# Shaping a nanobody against a rubredoxin-like domain

A phenylalanine on a strand of a bacterial rubredoxin-like domain-containing protein offers its ring to an approaching binder, with a glutamate and an isoleucine next along the chain. This protein is our target, and our binder is a nanobody. All structures and binding effects here are computed, and none is measured in a laboratory.

Target sequence: MDNKFRCKVCGYNYGDYVWGEDGKTPSFEICPCCGTTFGHEDVTIEGIQKKRRDWISGGGKWFVEKERPSNWTMEKQLNEAGIEI

Starting nanobody: QVQLVESGGGLVQPGGSLRLSCAASGSISSLNAMGWYRQAPGKQRELVAHIISDGRTYYADSVKGRFTISRDNAKNTVYLQMNSLKPEDTAVYYCNERPIPTTVEERRNRAKYQSWGQGTQVTVSS

Co-folded model of the target and the binder:
Amino acid sequence: MDNKFRCKVCGYNYGDYVWGEDGKTPSFEICPCCGTTFGHEDVTIEGIQKKRRDWISGGGKWFVEKERPSNWTMEKQLNEAGIEI
Amino acid sequence: QVQLVESGGGLVQPGGSLRLSCAASGSISSLNAMGWYRQAPGKQRELVAHIISDGRTYYADSVKGRFTISRDNAKNTVYLQMNSLKPEDTAVYYCNERPIPTTVEERRNRAKYQSWGQGTQVTVSS
């Protein structure tokens, strides 16, 4: 099921709409995990894939480190979001 | 608290141009978005354009290629250059400022920190 609360790039559960209730109205907020601005890097499939590759190759670092859950792993998050790498 | 002062609205013929300004003052976050929404009679308010303090921009499809948003961070002022105006651009234009939340706590409280201008009327009439 498509989860409208998840960052399209890294699968982080933002806990609120990232692209609006209609899926067409970006929030322009920033994913604390991968640093994607909803409405900028994630507009096209190509943009999503590029941002994801850059984030993974940089080690999956958090944009806001203090927001990272203590038992977090990149693999678990991607799997929960249904994102294949 | 942030205060916003809009200016530059008015009456213009189709095909004409206007430039809106919005000056922000008060406790302005270093990472914020400023921009313009508009509301025509009987319609919902819609986002027109915004610019992030790091320079990234967004435009609604209905205005791409005709409108340009810019900001002067030293003056905390944003501008909307509106070219090739059409009757359907007629609306009250509202300046908006909001900090970009970077934590769960900031996200939960985002409504407290958003600011709106009083609005400026733009009328495009043949």

Numbering is sequential along each chain and follows no antibody scheme. At the start, the binder's framework L47 and CDR2 residues H50 and Y58 surround that phenylalanine, target F28. Binder R56 reaches target T37, H40 and E41, while CDR3 lies along target S27 to I30 and extends to Y14 and D16. All mutations are in the binder, and each mutant is built on the running best and compared with it.

## 1. Y58F+R110Q

Predicted affinity decreases following Y58F+R110Q. Binder Y58 normally rests on target P26 and F28, and R110 forms salt bridges with target D16 and E29. The mutant has no reliable pose. Losing the charge is a plausible cause, but the missing tyrosine hydroxyl may also matter.

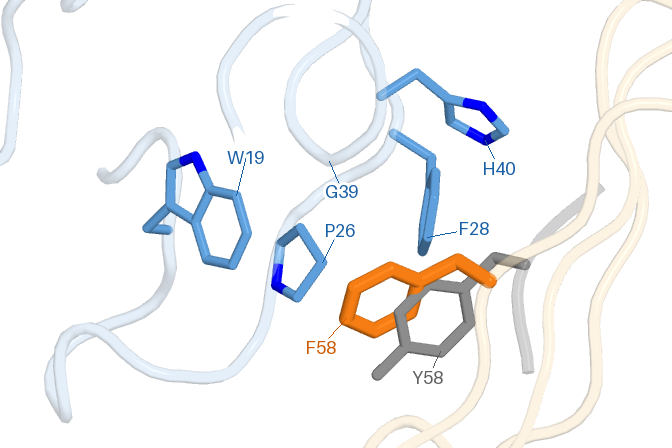
Y58F, with the old side chain in gray, the new in orange, and target W19, P26 and F28 in blue. Only one of the repeated predictions is pictured each time, with dashes for its possible hydrogen bonds; the text follows the consensus of the predictions, so the two can differ.

## 2. L31K+R107L

If L31K+R107L is introduced, binding is expected to weaken greatly. Binder L31 only grazes target I30, whereas R107 lies against target Y14 and hydrogen-bonds to its backbone. A leucine side chain cannot make that bond, which may help explain why the mutant cannot be confidently placed.

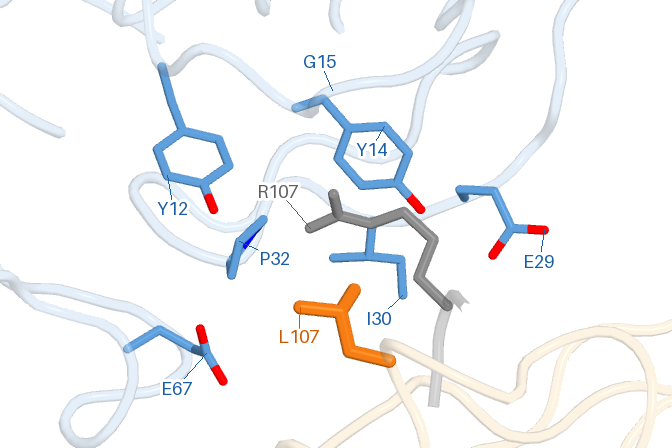
R107L near target Y12, Y14 and G15.

## 3. R98L+R110H

After R98L+R110H, the binder is predicted to hold the target far more loosely, and its position becomes uncertain. Binder R98 donates a hydrogen bond to the backbone of target S27, and R110 pairs with target D16 and E29. Leucine and a mostly neutral histidine probably replace neither interaction.

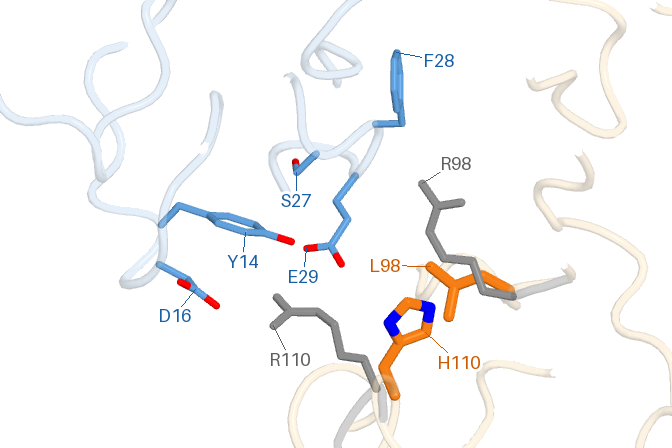
R98L+R110H laid onto the earlier pose, near target D16, S27 and E29.

## 4. P101W+T103H

The P101W+T103H mutant is expected to bind less avidly than the running best. Binder P101 sits against target E29, and T103 just brushes target K66 and E67. Larger rings may crowd the loop, though no dependable pose is available to show this.

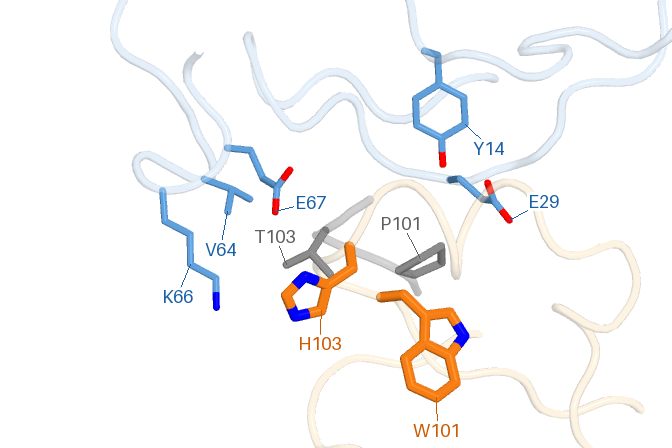
P101W+T103H laid onto the earlier pose, near target E29, K66 and E67.

## 5. R56F+I100N

The computed effect of R56F+I100N on binding is favorable, and this mutant becomes the running best. Binder position 56 gives up a hydrogen bond to target T37 and a salt bridge with E41, but its new ring touches target F28 as well as H40. Binder N100 keeps contact with target I30 and adds a hydrogen bond to its backbone.

The pose shifts: binder L31 settles on target I30, binder L47 leaves target F28, and binder D54 bonds to target T37 while approaching the like-charged E41. Aromatic packing, the new hydrogen bonds, or both may account for the gain.

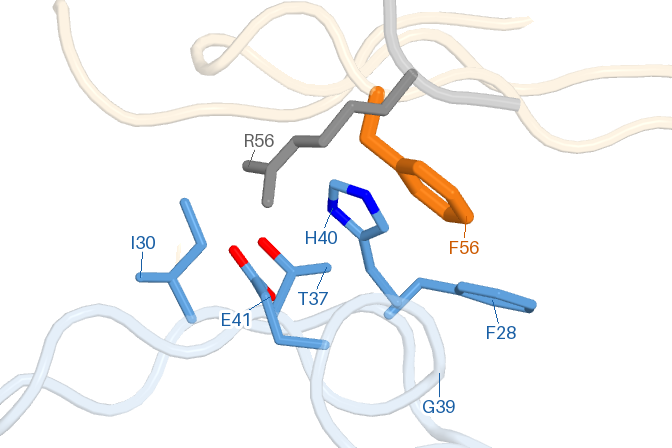
R56F among target F28, T37, H40 and E41.

## 6. R107Q+R108N

Modelled affinity falls sharply following R107Q+R108N, and no convincing pose emerges. The two binder arginines hydrogen-bond to the backbone of target Y14 and G15, respectively. Shorter, neutral amides may fail to reach that loop, and they remove positive charge near an acidic surface.

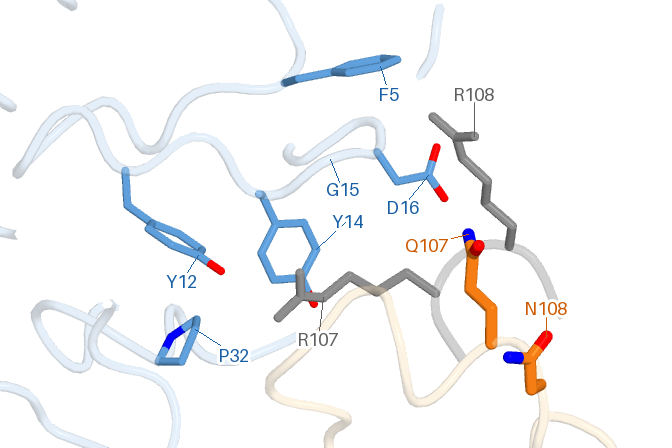
R107Q+R108N laid onto the earlier pose, near target Y14, G15 and D16.

## 7. N100M+P101I

With N100M+P101I introduced, binding is predicted to improve, and both mutations are carried forward. Binder M100 loses the asparagine's hydrogen bond but lies across target I30 and T37. Binder I101 still touches target E29 and now bonds backbone to backbone with I30. Unlike proline, isoleucine has a backbone NH, which may help it pair with the target strand.

As the pose shifts, binder L47 regains target F28 and binder Y58 picks up target W19 and P26. Binder L31 and I52 leave target I30, and L31 also leaves target F63.

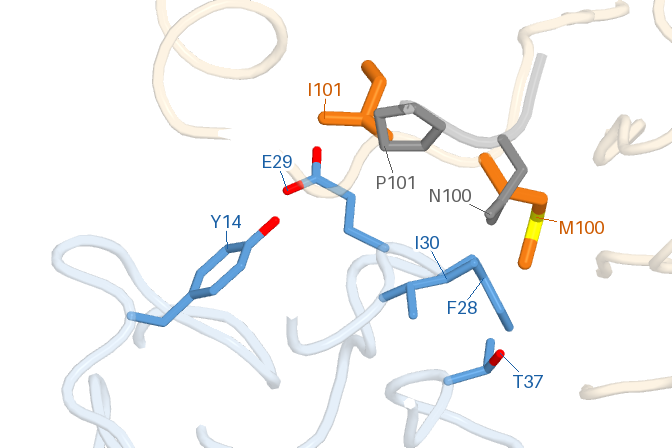
N100M+P101I near target E29, I30 and T37, with the old binder laid onto the new pose.

## 8. Y58S+R110H

After Y58S+R110H, the modelled grip is much looser, with no trustworthy pose. Serine is probably too small to cover target W19, P26 and F28 as binder Y58 does. Histidine is also unlikely to preserve the salt bridges to target D16 and E29.

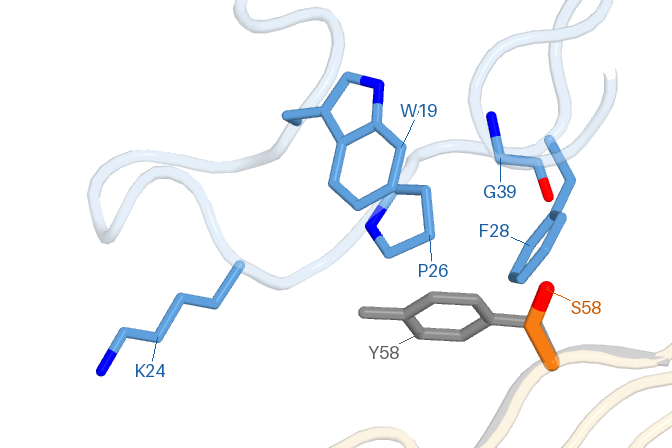
Y58S laid onto the earlier pose, beside target W19, P26 and F28.

## 9. R98S+I101F

The R98S+I101F mutant is predicted to bind less avidly. Binder F101 keeps the isoleucine's contacts, but S98 loses the hydrogen bond to target S27. Binder T102 also loses its bond to the backbone of target I30, while I52 gains contact with target F28. The lost bonds may outweigh the added packing.

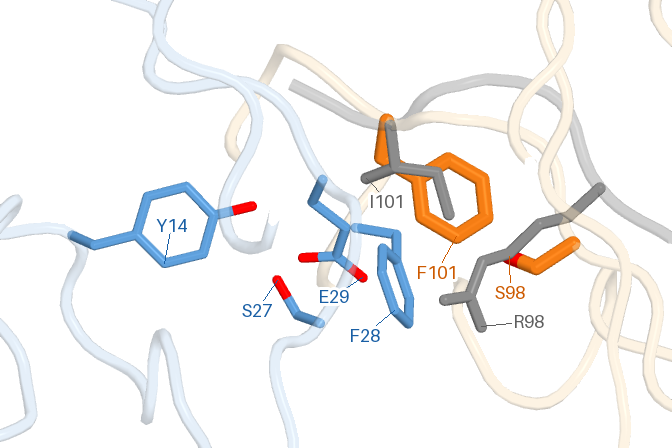
R98S+I101F near target Y14, S27 and E29.

## 10. F56V+R98K

The predicted effect of F56V+R98K is strongly unfavorable. Binder V56 still touches target H40, and K98 keeps the bond to target S27 while adding contact with F28. Binder T102 loses its bond to target I30, but otherwise the contacts do little to explain so large a drop.

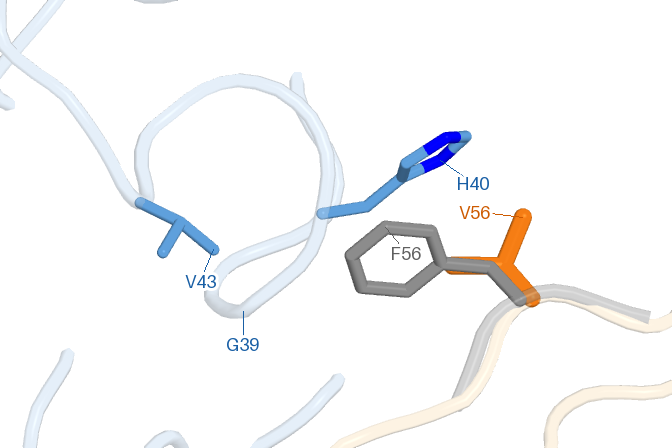
F56V beside target G39, H40 and V43.

## 11. I52L+Y58H

Computed affinity drops steeply following I52L+Y58H. Binder residue 52 leaves target H40 and only skims T37, while H58 keeps target P26 and F28 but misses W19. Binder L47 loses target F28, and T102 its bond to target I30. This patch appears sensitive to side-chain shape.

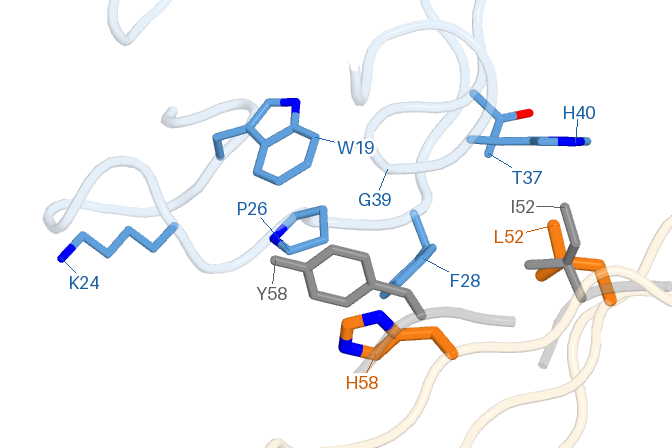
I52L+Y58H among target W19, P26, F28 and H40.

## 12. F56E+I101L

If F56E+I101L is introduced, binding is expected to weaken markedly. Both positions keep their contacts, although binder T102 loses its bond to target I30. Glutamate may be a poor substitute for a ring beside target H40, given the neighbouring acidic E41, but the leucine could contribute too.

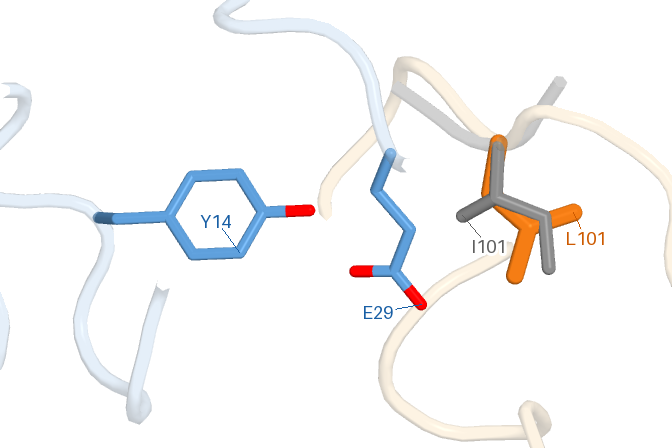
I101L beside target Y14 and E29.

## 13. F56E+T103D

After F56E+T103D, the binder is predicted to hold on far more loosely and cannot be reliably placed. In the running best, F56 touches target H40 and T103 touches target E67. The mutations put negative charges near target E41 and E67, so repulsion is a reasonable inference.

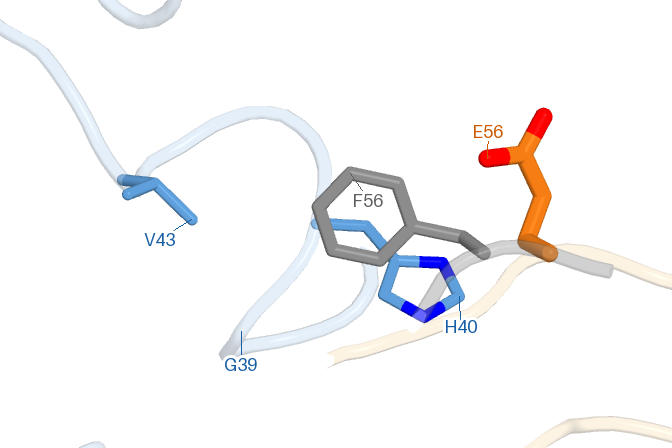
F56E near target G39, H40 and V43.

## 14. I101F+T102D

The I101F+T102D mutant is expected to bind much less avidly. Binder F101 keeps its backbone bond but leaves target E29, which binder R107 now touches. Binder D102 loses the threonine's hydrogen bond and sits against target I30, F63 and V64, probably a costly, greasy setting for a charge.

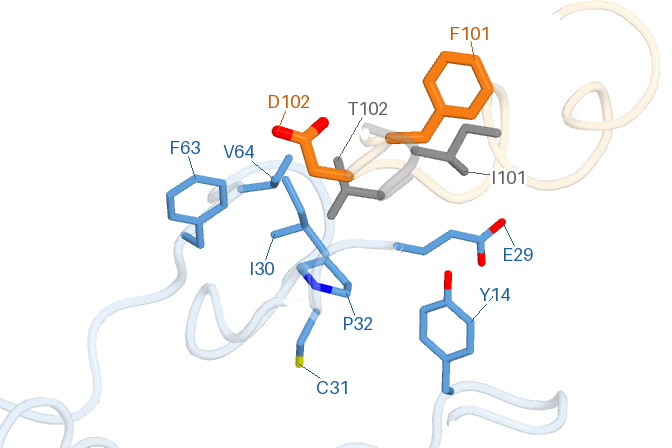
I101F+T102D among target E29, I30, F63 and V64.

## 15. Y58N+R98K

The modelled effect of Y58N+R98K is highly unfavorable. Binder N58 retains target F28 but loses W19 and P26, and K98 scarcely reaches target S27. Binder T102 trades its bond to target I30 for contact with F63. Reduced cover of the aromatic patch and lost backbone bonds may both count.

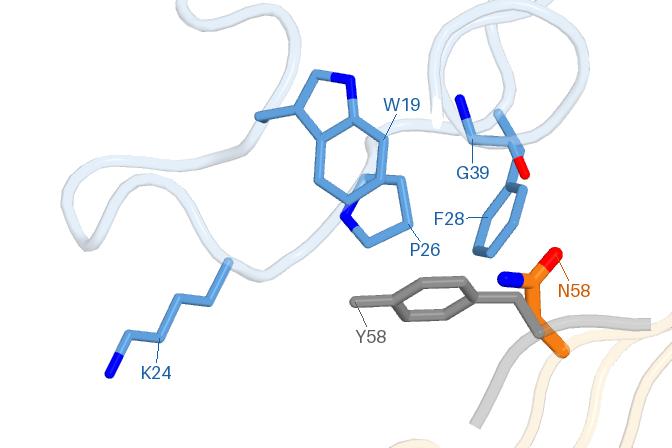
Y58N beside target W19, P26 and F28.

## 16. F56R+T102V

Predicted affinity decreases greatly following F56R+T102V. Binder R56 restores the salt bridge with target E41, and V102 nestles against target I30, P32, F63 and V64. However, valine lacks the hydroxyl for bonding to target I30, and binder R107 loses its bond to the backbone of target Y14. The new contacts apparently do not compensate.

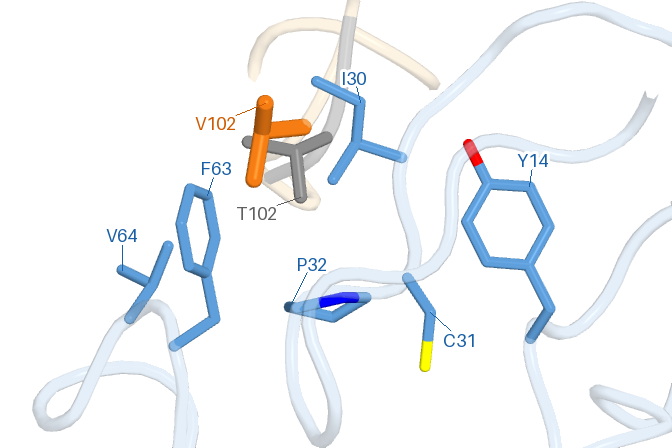
T102V among target I30, P32, F63 and V64.

## 17. F56A+R107S

With F56A+R107S introduced, binding is predicted to weaken. Binder A56 loses target H40, and as the pose shifts, residue 107 moves from target Y14 to E29 and I30. New contacts include a bond from binder H50 to the backbone of target G39. Yet binder L47 and Y58 both leave target F28, and Y58 also leaves target P26, which may cost more than the rearrangement returns.

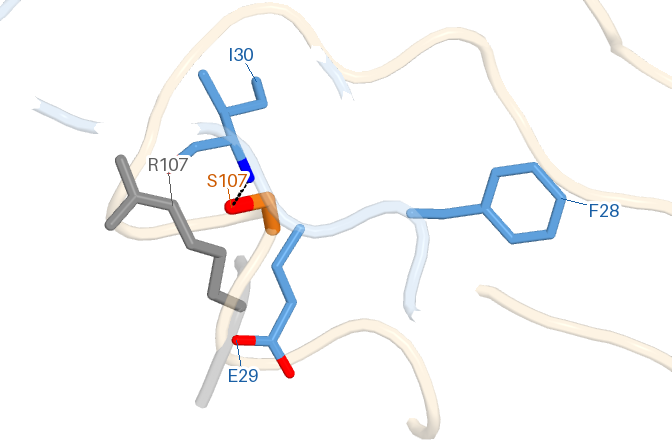
R107S near target F28, E29 and I30, with the old binder laid onto the new pose.

## 18. P99L+V104K

After P99L+V104K, the binder is predicted to hold the target far more tightly, making this the running best. Binder residue 99 has no stable target contact before or after, and residue 104 keeps its backbone hydrogen bond to target E67. Binder I52 gains target F28, which hardly explains so large an improvement. Lysine may complement the acidic target, and replacing proline may relax CDR3, but the two effects cannot be separated.

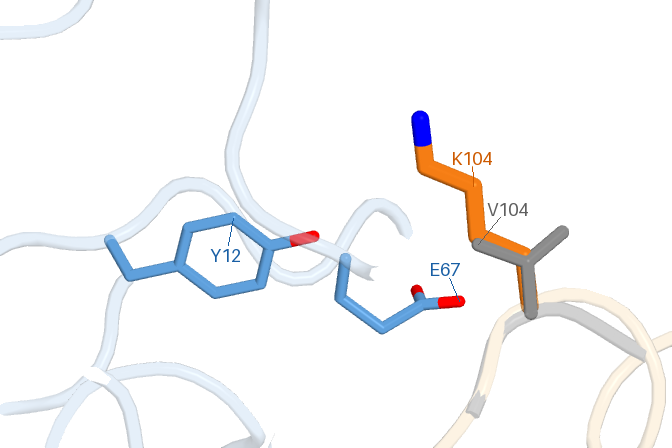
V104K near target Y12 and E67.

## 19. T102V+K104V

The T102V+K104V mutant is expected to bind far less avidly than the running best. Binder V102 again exchanges its bond to target I30 for nonpolar contacts, and R107 again loses its bond to the backbone of target Y14. Binder V104 keeps its backbone bond and leans on target E67, which binder T103 leaves. The lost hydroxyl, the lost charge, or both may be responsible.

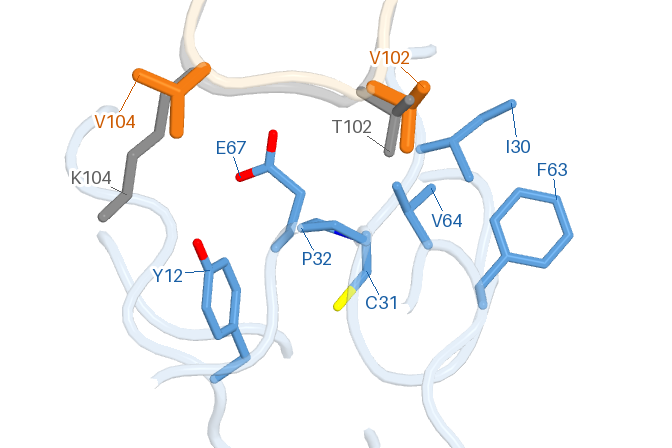
T102V+K104V near target I30, F63, V64 and E67.

## What this target wants

The best design overall is mutant 18, which carries R56F+P99L+I100M+P101I+V104K and is predicted to bind far better than the starting nanobody.

Final sequence: QVQLVESGGGLVQPGGSLRLSCAASGSISSLNAMGWYRQAPGKQRELVAHIISDGFTYYADSVKGRFTISRDNAKNTVYLQMNSLKPEDTAVYYCNERLMITTKEERRNRAKYQSWGQGTQVTVSS

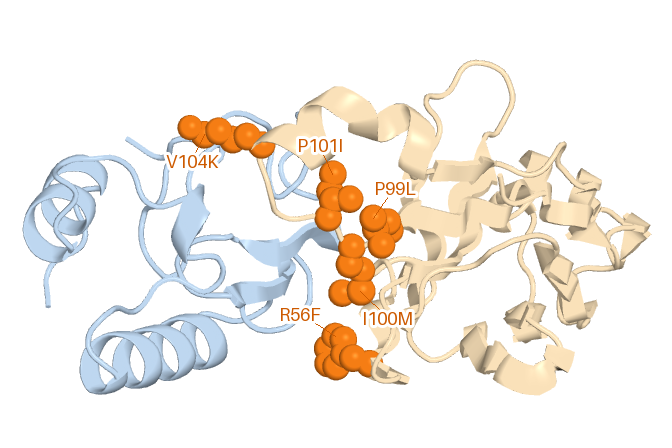
The final complex, with the target pale blue, the binder pale orange and side chains that differ from the start as orange spheres.

The predictions favor a snug, largely hydrophobic cradle for target F28, formed by binder A33, L47, H50, I52 and Y58. Tyrosine at 58 also covers target W19, P26 and V43, while phenylalanine at 56 suits target H40.

In CDR3, they favor methionine at 100 and isoleucine at 101 along the target strand, with hydrogen bonds to the target backbone: binder R98 to target S27, I101 and T102 to target I30, and R107 to target Y14. Positive charge appears welcome at binder R110, facing target D16 and E29, and perhaps at K104 near target E67, which arrives together with binder L99.

They disfavor smaller side chains at binder 58, acids at 56, 102 or 103, loss of the T102 hydroxyl, and replacement of the arginines at 98, 107 and 110. Because every mutant changes two positions, each single-position preference remains an inference.